Interviewer: The target is arsenate reductase (glutathione/glutaredoxin) from Corynebacterium, possibly one domain of it.

Target sequence: MSTIYHNPQCSTSRNALAIMRERGEEPEVIKYLDTPPSKETLAELIDAAGLTVHEAIRTREQQYKDLGLSKDTPDDELLEAMVTHPRLIQRPIVVTDKGVRIPRPMDLINEIL

Starting nanobody, numbered sequentially like the target: EVQLLESGGGLVQAGDSLRLSCAASGRTSSIYIMGWFRQAPGKEREFVAAISSGRGRTYYADSVKGRFTISRDNAKNTVYLQMNSLKPEDTAIYYCAAADRLVLNRHGAAESYNYWGQGTQVTVSS

Predicted complex (target, then binder):
């Protein structure tokens, strides 16, 4: 089974979903802005993607600045901010039986398809 | 196929320390998480600790937090459980387990793990 944490308003997220379908996947689509993952689930996804928590945050969002977040903010605080302010979550998060990726650049998706 | 081989069990006194090892072989690149469960006589197998293959995120049962530490040596495909301040209640067969599927929010559930070692006995005398 495959899953995509998806933002339909994001071209990268739409492109990733299209690629998954071209490859014969029928992913569960989770609109994470409406239904954010739990803090624990998000931590597991980021870890499986091989990223630090900070690498998975959209640092250009105004809420990143408003909350005073930085590379030095402890992971637990970063994760809490991301699940309470899901616009901070980098997207898409793609999950297959071969792994997890946040495919930026998009070619990373091929590692798990 | 993944094979898991535990070692390091034994008989110790309350308050002592013991280190368990679990060596993984076979298709180890497919492992998402490795961990330890334990089973005392007449009880169900219970979660002890786990460590992810990604960036090494650790998980602990409340009963062992602060006393046990899980770690890994990726070069040896080996996971360790350092058990400090052992109590008679820690007496059990300790099983190494691994999963080759993502276990989101289910790292403490034995059914999430599809590879198991044979177990190593830990006995803590008072």
């Amino acid at each position: 089974m495959s899953t995509i944490y998806h933002n339909p308003q994001c071209s990268t997220s739409r492109n990733a979903l299209a690629i998954m379908r071209e490859r014969g996947e029928e992913p569960e689509v989770i609109k994470y802005l409406d239904t954010p993952p739990s803090k624990e689930t998000l931590a597991e996804l980021i870890d499986a993607a091989g990223l630090t928590v900070h690498e998975a945050i959209r640092t250009r969002e105004q809420q990143y600045k408003d909350l005073g977040l930085s590379k030095d903010t402890p992971d637990d605080e970063l994760l809490e901010a991301m699940v309470t302010h899901p616009r901070l979550i980098q997207r898409p998060i793609v999950v297959t039986d071969k792994g997890v990726r946040i495919p930026r650049p998009m070619d990373l998706i091929n590692e798990i398809l | 196929e993944v094979q898991l081989l535990e070692s390091g069990g034994g008989l110790v006194q309350a308050g002592d320390s013991l280190r368990l090892s679990c060596a993984a072989s076979g298709r180890t690149s497919s492992i998402y998480i490795m961990g330890w469960f334990r089973q005392a006589p007449g009880k169900e197998r219970e979660f002890v600790a786990a460590i992810s293959s990604g960036r090494g995120r650790t998980y602990y049962a409340d009963s062992v937090k602060g006393r046990f530490t899980i770690s890994r040596d990726n070069a040896k495909n080996t996971v360790y459980l350092q058990m400090n301040s052992l109590k008679p209640e820690d007496t059990a067969i300790y099983y190494c387990a691994a999963a080759d599927r993502l276990v989101l929010n289910r790292h403490g559930a034995a059914e999430s793990y599809n590879y198991w070692g044979q177990g190593t006995q830990v006995t803590v005398s008072s």

All structures and outcomes here are computed predictions, not measurements.

The first candidate changes the binder's tyrosine 59 to tryptophan, valine 103 to leucine, leucine 104 to tyrosine and asparagine 105 to histidine. What happens?

Designer: It ranks far worse. Originally, Tyr59 in CDR2 rests on target Glu44, which CDR3's Val103 only grazes. Leu104 meets target Leu45, and Asn105 hydrogen-bonds to target Ser38, Thr41 and Glu44. Larger residues may crowd this helix, but the variant has no reliable placement to inspect.

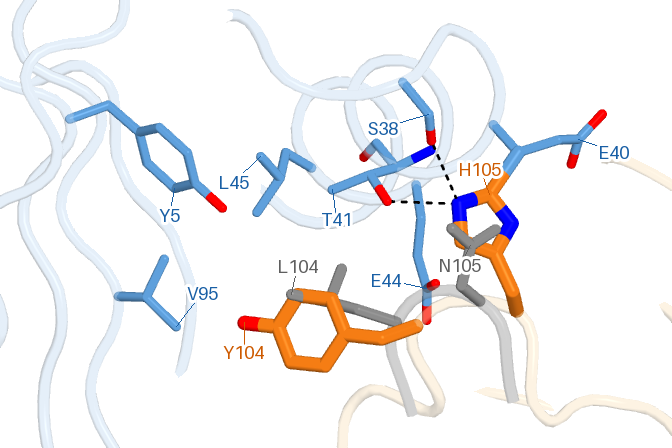
Asparagine 105 to histidine and leucine 104 to tyrosine near target Thr41, Glu44 and Leu45, with old side chains gray, new ones orange and target residues blue. Throughout, dashed lines are the polar contacts of just the one model drawn; the text follows the consensus of the predictions, so the two can differ.

Interviewer: And tyrosine 59 to phenylalanine alone?

Designer: The predicted effect is strongly negative. The ring that lies against target Glu44 loses only its hydroxyl, yet the complex becomes uncertain. Packing alone doesn't explain that; perhaps the polar tip suits this acidic neighbor.

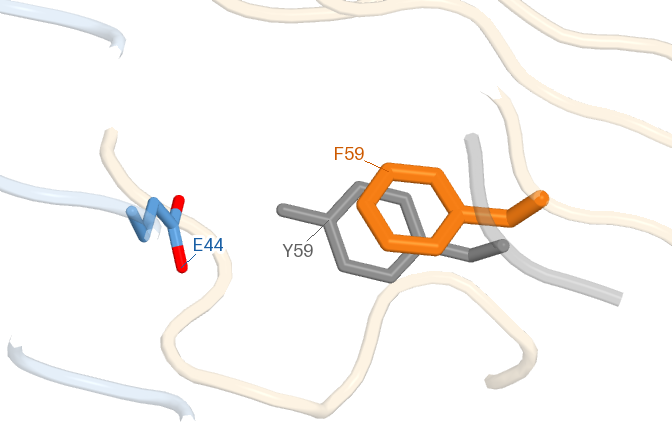
Tyrosine 59 to phenylalanine beside target Glu44.

Interviewer: What about arginine 55 to lysine, leucine 104 to tyrosine and asparagine 105 to proline?

Designer: Predicted affinity is much lower, with no dependable binding geometry. CDR2's Arg55 normally lies along target Gly50, Leu51 and Thr52, its backbone bonding to Asp47. Proline lacks both a backbone NH and asparagine's amide, so it could disrupt the bonds at 105, though the other substitutions may contribute.

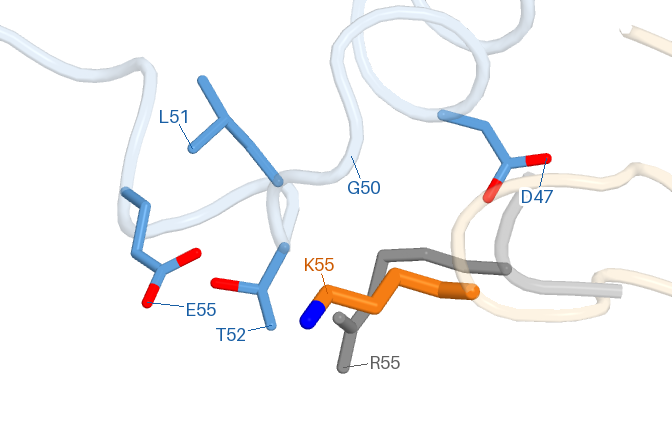
Arginine 55 to lysine near target Asp47, Gly50, Leu51 and Thr52.

Interviewer: Tyrosine 32 to asparagine, arginine 55 to tyrosine and arginine 57 to leucine?

Designer: That is far inferior by the score, and its position on the target is unresolved. CDR1's Tyr32 had bonded to the backbone of target Lys98 and Gly99, while Arg57 covered target Ala43. Removing two positive charges beside an acidic helix is one plausible cost.

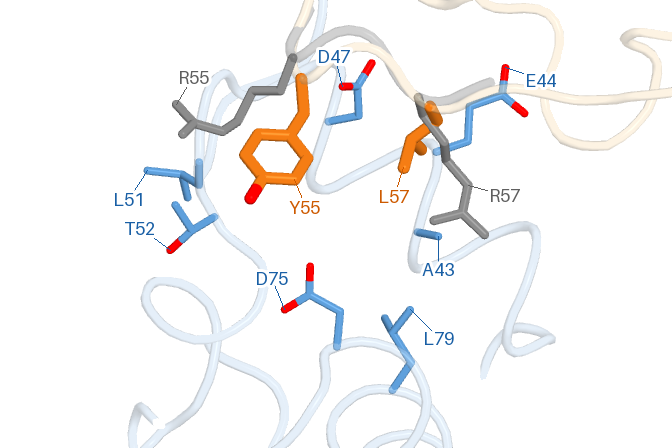
Arginine 55 to tyrosine and arginine 57 to leucine near target Ala43, Asp47 and Thr52.

Interviewer: Suppose we change tyrosine 32 to leucine, glycine 56 to valine, leucine 104 to glutamate and asparagine 105 to valine.

Designer: The set is predicted to be very damaging and yields no trustworthy complex. Side-chain hydrogen bonding disappears at 32 and 105, bulk arrives where Gly56 skims target Asp47, and a charge replaces the hydrophobic partner of target Leu45. Any could matter.

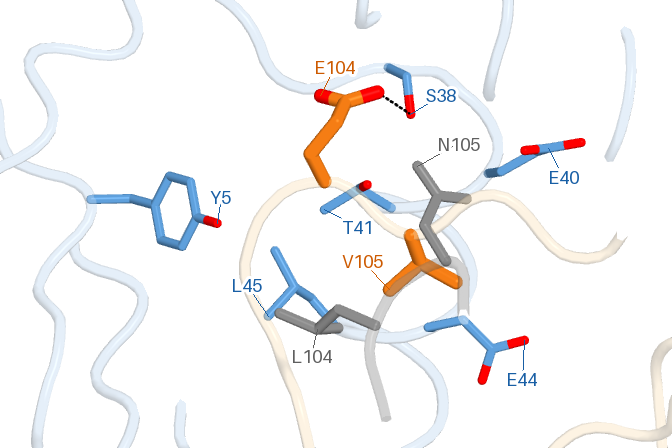
Asparagine 105 to valine and leucine 104 to glutamate near target Thr41, Glu44 and Leu45.

Interviewer: How about tyrosine 32 to lysine, arginine 55 to glycine and asparagine 105 to glycine?

Designer: It ranks much worse, without a settled arrangement. The glycines remove the side chains touching the target's Gly50 loop and Thr41, and lysine replaces the ring on target Gly99. Their separate effects are unknown.

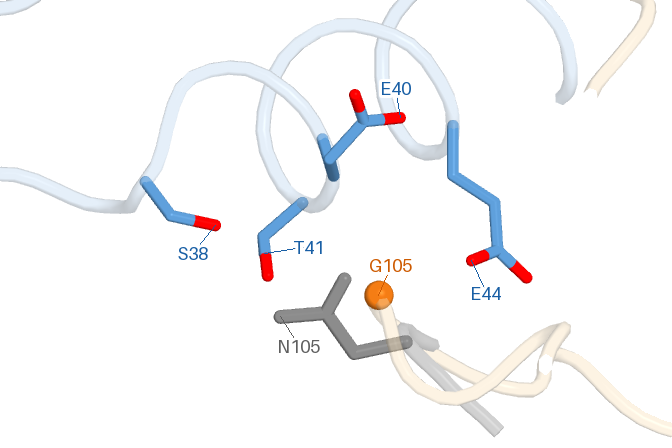
Asparagine 105 to glycine near target Ser38, Thr41 and Glu44.

Interviewer: Next is tyrosine 59 to lysine, leucine 102 to lysine and asparagine 105 to phenylalanine.

Designer: The predicted effect is sharply negative, and docking is uncertain. CDR3's Leu102 had rested on target Val100, a nonpolar contact probably ill suited to lysine. Contacts with target Glu44 are also at stake at 59 and 105.

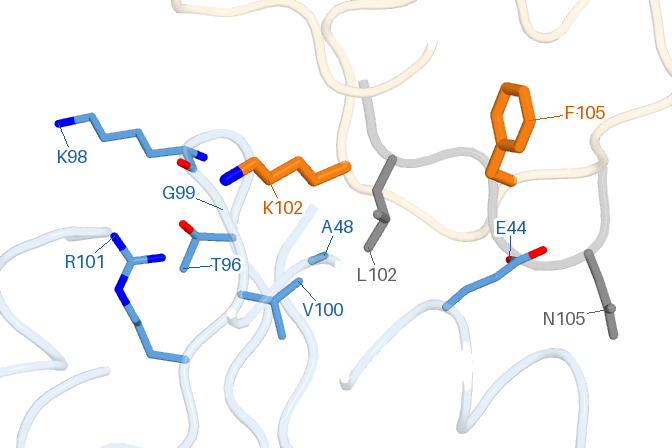
Asparagine 105 to phenylalanine and leucine 102 to lysine, overlaid on the earlier pose near target Glu44 and Val100.

Interviewer: Tyrosine 32 to leucine, tyrosine 59 to tryptophan and asparagine 105 to alanine?

Designer: Predicted affinity is far lower, with no credible pose. Leucine and alanine cannot reproduce the side-chain bonds to the target's Lys98 backbone and Thr41, and tryptophan enlarges the ring beside Glu44. The blame can't be divided.

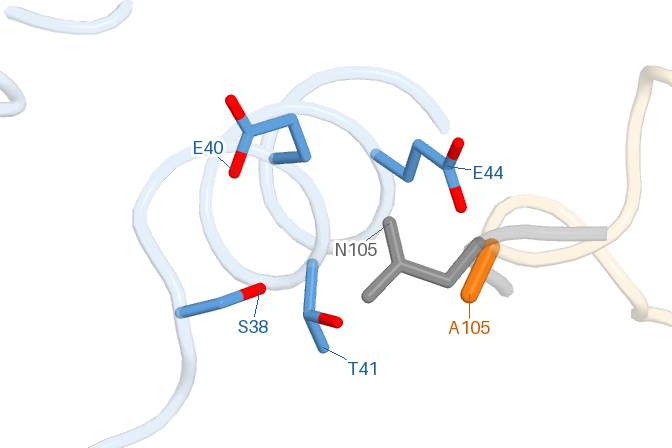
Asparagine 105 to alanine, overlaid on the earlier pose near target Ser38, Thr41 and Glu44.

Interviewer: And tyrosine 32 to arginine, tyrosine 59 to isoleucine and leucine 104 to phenylalanine?

Designer: This is greatly inferior by the score, so the start remains the working design. Packing partners for target Gly99, Glu44 and Leu45 all change shape, and the model cannot place the result reliably.

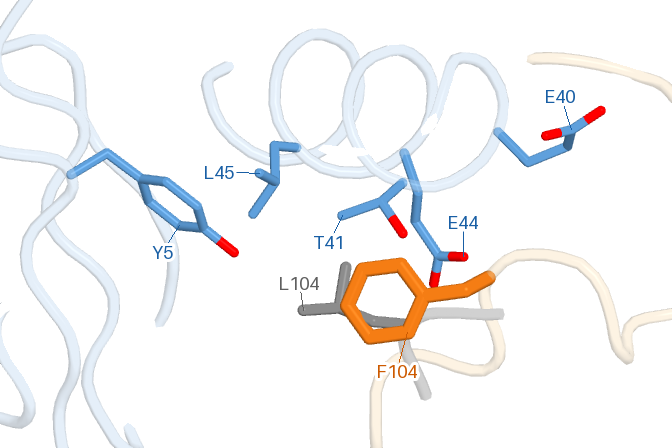
Leucine 104 to phenylalanine near target Thr41, Glu44 and Leu45.

Interviewer: What does leucine 102 to valine do?

Designer: It ranks far better and becomes the working design. Position 102 shifts its contact from target Val100 to Gly99. Meanwhile, binder Tyr32 gains packing on target Ala48, and Arg57 both leans on target Asp47 and bonds to it through its own backbone. I infer that this hydrophobic swap lets the loops seat differently.

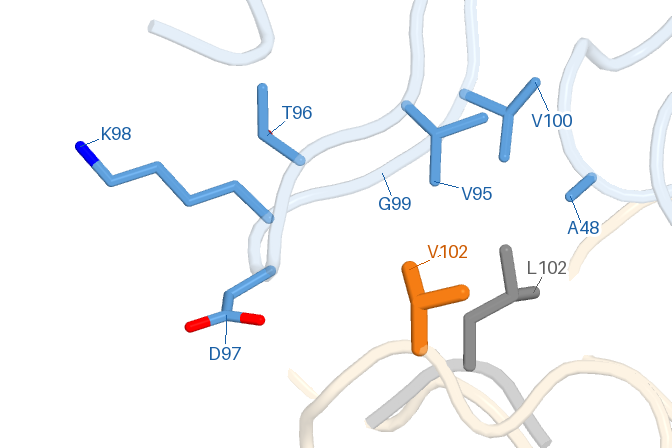
Leucine 102 to valine near target Ala48, Gly99 and Val100.

Interviewer: From there, aspartate 100 to isoleucine?

Designer: It is predicted to be tolerated, ranking about level, and isn't kept. This CDR3 aspartate has no stable target contact, and isoleucine merely brushes target Asp97.

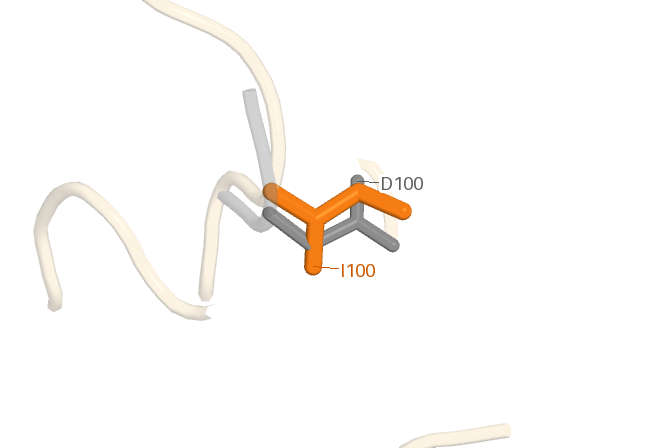
Aspartate 100 to isoleucine, with no target residue close enough to draw.

Interviewer: Histidine 107 to proline?

Designer: The predicted effect is heavily negative, leaving no convincing complex. His107 in CDR3 hydrogen-bonds to target Glu44, which proline cannot do. This design may depend on that bond.

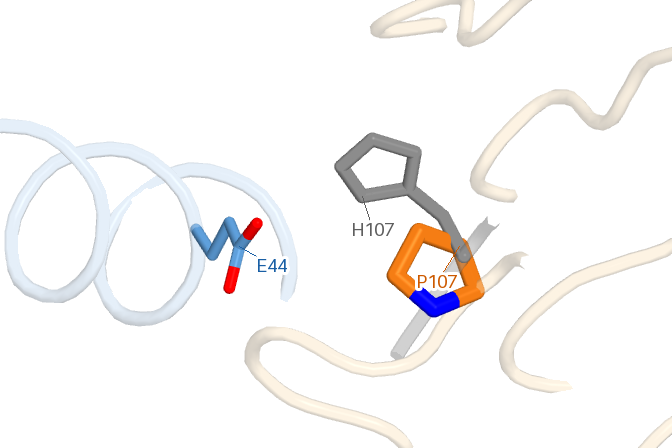
Histidine 107 to proline beside target Glu44.

Interviewer: What about arginine 55 to lysine by itself?

Designer: Predicted affinity is lower. Lysine keeps the backbone bond to target Asp47 and the packing on Gly50 and Leu51, but loses Thr52. Binder Gly56 gains a bond to target Asp47 and binder Arg101 a salt bridge to target Asp97, without compensating. Arginine's longer reach probably matters beyond its charge.

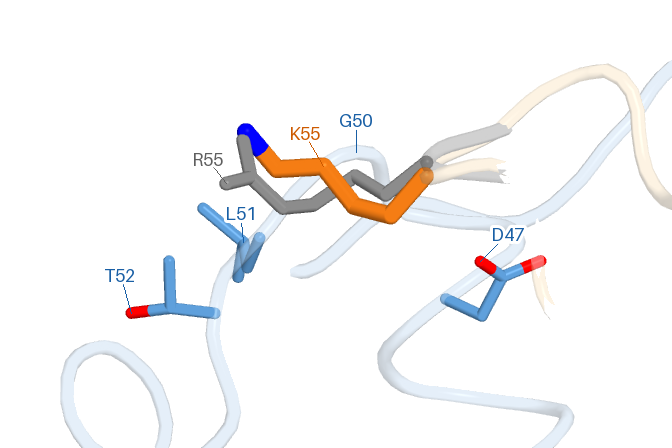
Arginine 55 to lysine near target Asp47, Leu51 and Thr52.

Interviewer: Tyrosine 32 to phenylalanine, arginine 57 to tyrosine, leucine 104 to valine and histidine 107 to glutamate?

Designer: Together they are predicted to be severely damaging, and placement is unreliable. The original residues touch target Ala48, Ala43, Asp47, Leu45 and Glu44. Removing arginine's charge and putting glutamate opposite Glu44 could repel the helix, though neither is tested alone.

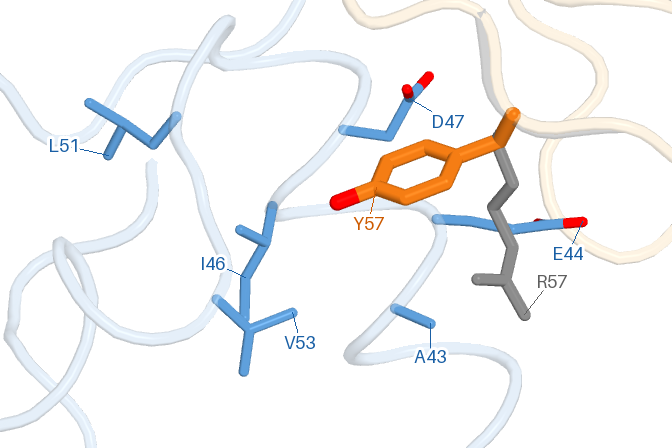
Arginine 57 to tyrosine, overlaid on the earlier pose near target Ala43, Glu44 and Asp47.

Interviewer: Then valine 102 to phenylalanine, asparagine 105 to glycine and asparagine 114 to aspartate?

Designer: This is superior by the score, and all three carry forward. Where valine touched only target Gly99, Phe102 spans Ala48, Val95, Asp97, Gly99 and Val100, with a backbone-to-backbone bond to Asp97. The ring seems to fill a largely nonpolar patch between helix and strands, though its share of the gain isn't isolated.

Gly105 loses the bond to target Thr41 but keeps the backbone bond to Glu44, and position 114 stays off the interface. Binder Gly56 gains a bond to target Asp47, while Tyr32 leaves target Ala48, and Tyr59 and His107 release target Glu44.

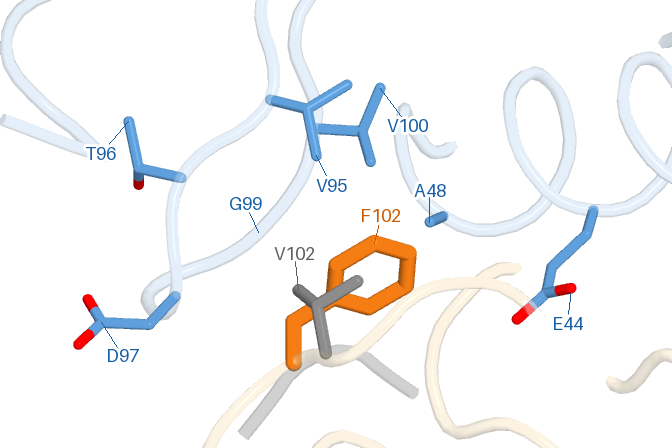
Valine 102 to phenylalanine among target Ala48, Val95, Asp97, Gly99 and Val100.

Interviewer: Serine 112 to valine?

Designer: The predicted effect is neutral, so the working design stands. Neither residue at this CDR3 position holds a lasting target contact.

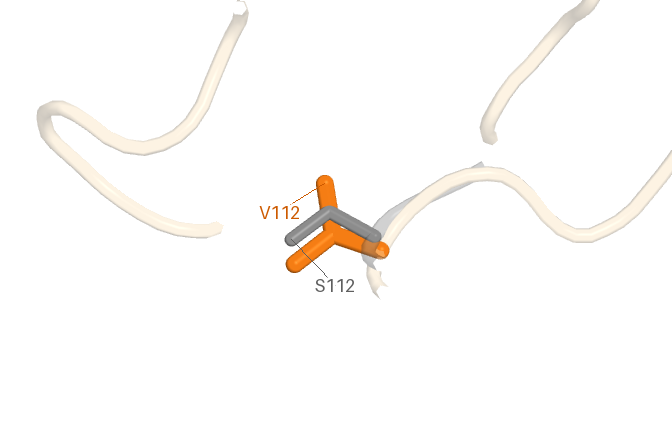
Serine 112 to valine, with no target residue close enough to draw.

Interviewer: How do tyrosine 32 to glutamine, isoleucine 33 to alanine and histidine 107 to proline fare?

Designer: They rank about the same and aren't adopted. Gln32 bonds to the backbone of target Lys98, where tyrosine had lost contact, and position 33 stays clear of the target. Binder Arg55 gains a backbone-to-backbone bond with target Asp47, but Phe102 loses its packing on target Asp97. Pro107 just grazes target Glu44, and is presumably tolerated now because histidine's bond is already gone.

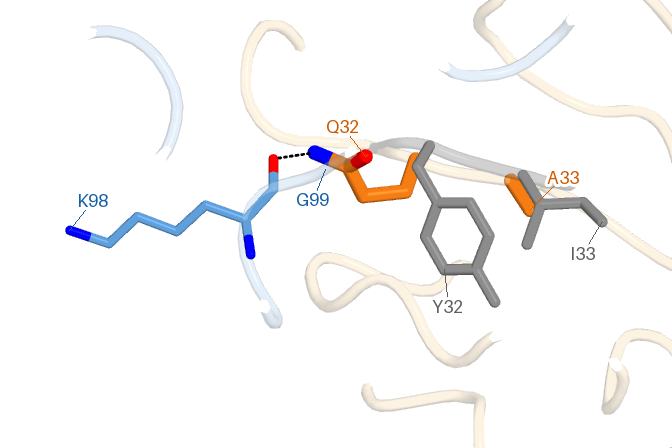
Tyrosine 32 to glutamine and isoleucine 33 to alanine, with target Lys98 and Gly99.

Interviewer: And tyrosine 32 to glutamine, aspartate 100 to isoleucine, histidine 107 to proline and serine 112 to valine?

Designer: The combination is predicted to be advantageous and becomes the working design. Gln32 again offers its amide to the backbone of target Lys98. Position 100 still only brushes target Asp97, and 107 and 112 make no steady contact. Each substitution has appeared in a neutral candidate, so the contacts don't fully explain the gain.

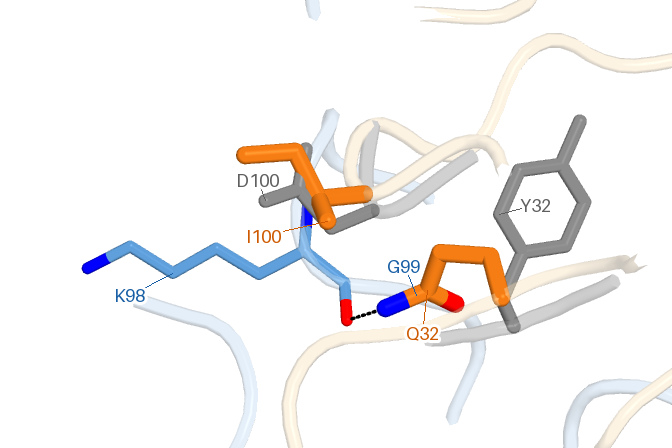
Tyrosine 32 to glutamine and aspartate 100 to isoleucine, with target Lys98 and Gly99.

Interviewer: What about serine 52 to valine, glycine 54 to serine, glycine 56 to phenylalanine and arginine 101 to lysine?

Designer: That ranks far worse, with no secure pose. In CDR2, Ser52 and the Gly56 backbone bond to target Asp47, with Gly54 close by, while CDR3's Arg101 only skims target Asp97. Losing the hydroxyl and replacing both glycines may spoil the fit around Asp47.

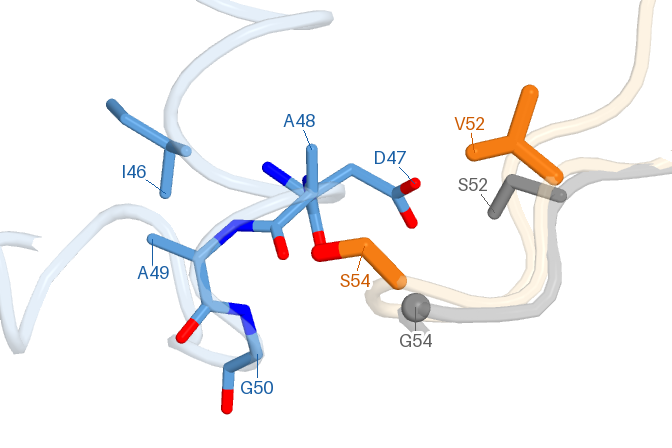
Glycine 54 to serine and serine 52 to valine, overlaid on the earlier pose near target Asp47 and Ala48.

Interviewer: Which design is best overall?

Designer: The one carrying Gln32, Ile100, Phe102, Gly105, Pro107, Val112 and Asp114. It ranks far better than the start, with a confidently predicted interface.

Its sequence: EVQLLESGGGLVQAGDSLRLSCAASGRTSSIQIMGWFRQAPGKEREFVAAISSGRGRTYYADSVKGRFTISRDNAKNTVYLQMNSLKPEDTAIYYCAAAIRFVLGRPGAAEVYDYWGQGTQVTVSS

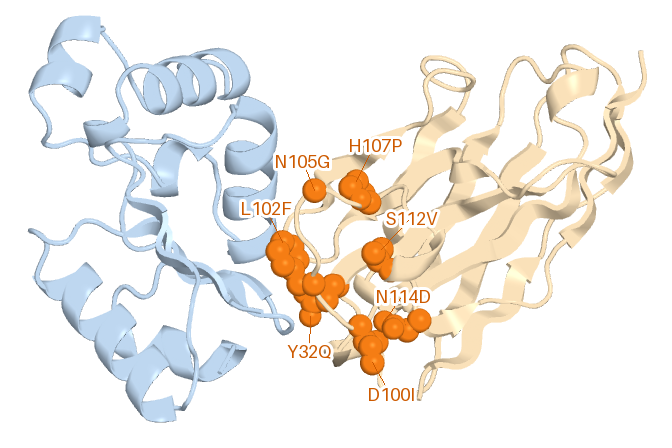
The final complex, target pale blue and binder pale orange, with side chains that differ from the start as orange spheres.

Interviewer: What does this target want from a binder?

Designer: The predictions favor a CDR2 wrapped around target Asp47, bonding through Ser52's hydroxyl and the backbones of Arg55, Gly56 and Arg57. Arginine beats lysine at 55, reaching target Thr52, and Arg57 forms a salt bridge with target Glu40.

In CDR3, they favor a hydrophobic residue at 102, with phenylalanine covering target Ala48, Val95 and Val100, and leucine at 104 against target Thr41, Glu44 and Leu45. Glycine suffices at 105 in this design, since its backbone bonds to target Glu44. At 32, glutamine supplies a hydrogen bond to the target's Lys98 backbone.

They discourage crowding the CDR2 glycines, replacing Leu104 or adding negative charge against the acidic helix, though that evidence comes from combined substitutions. They also discourage altering Tyr59 or His107 while those residues still engage target Glu44.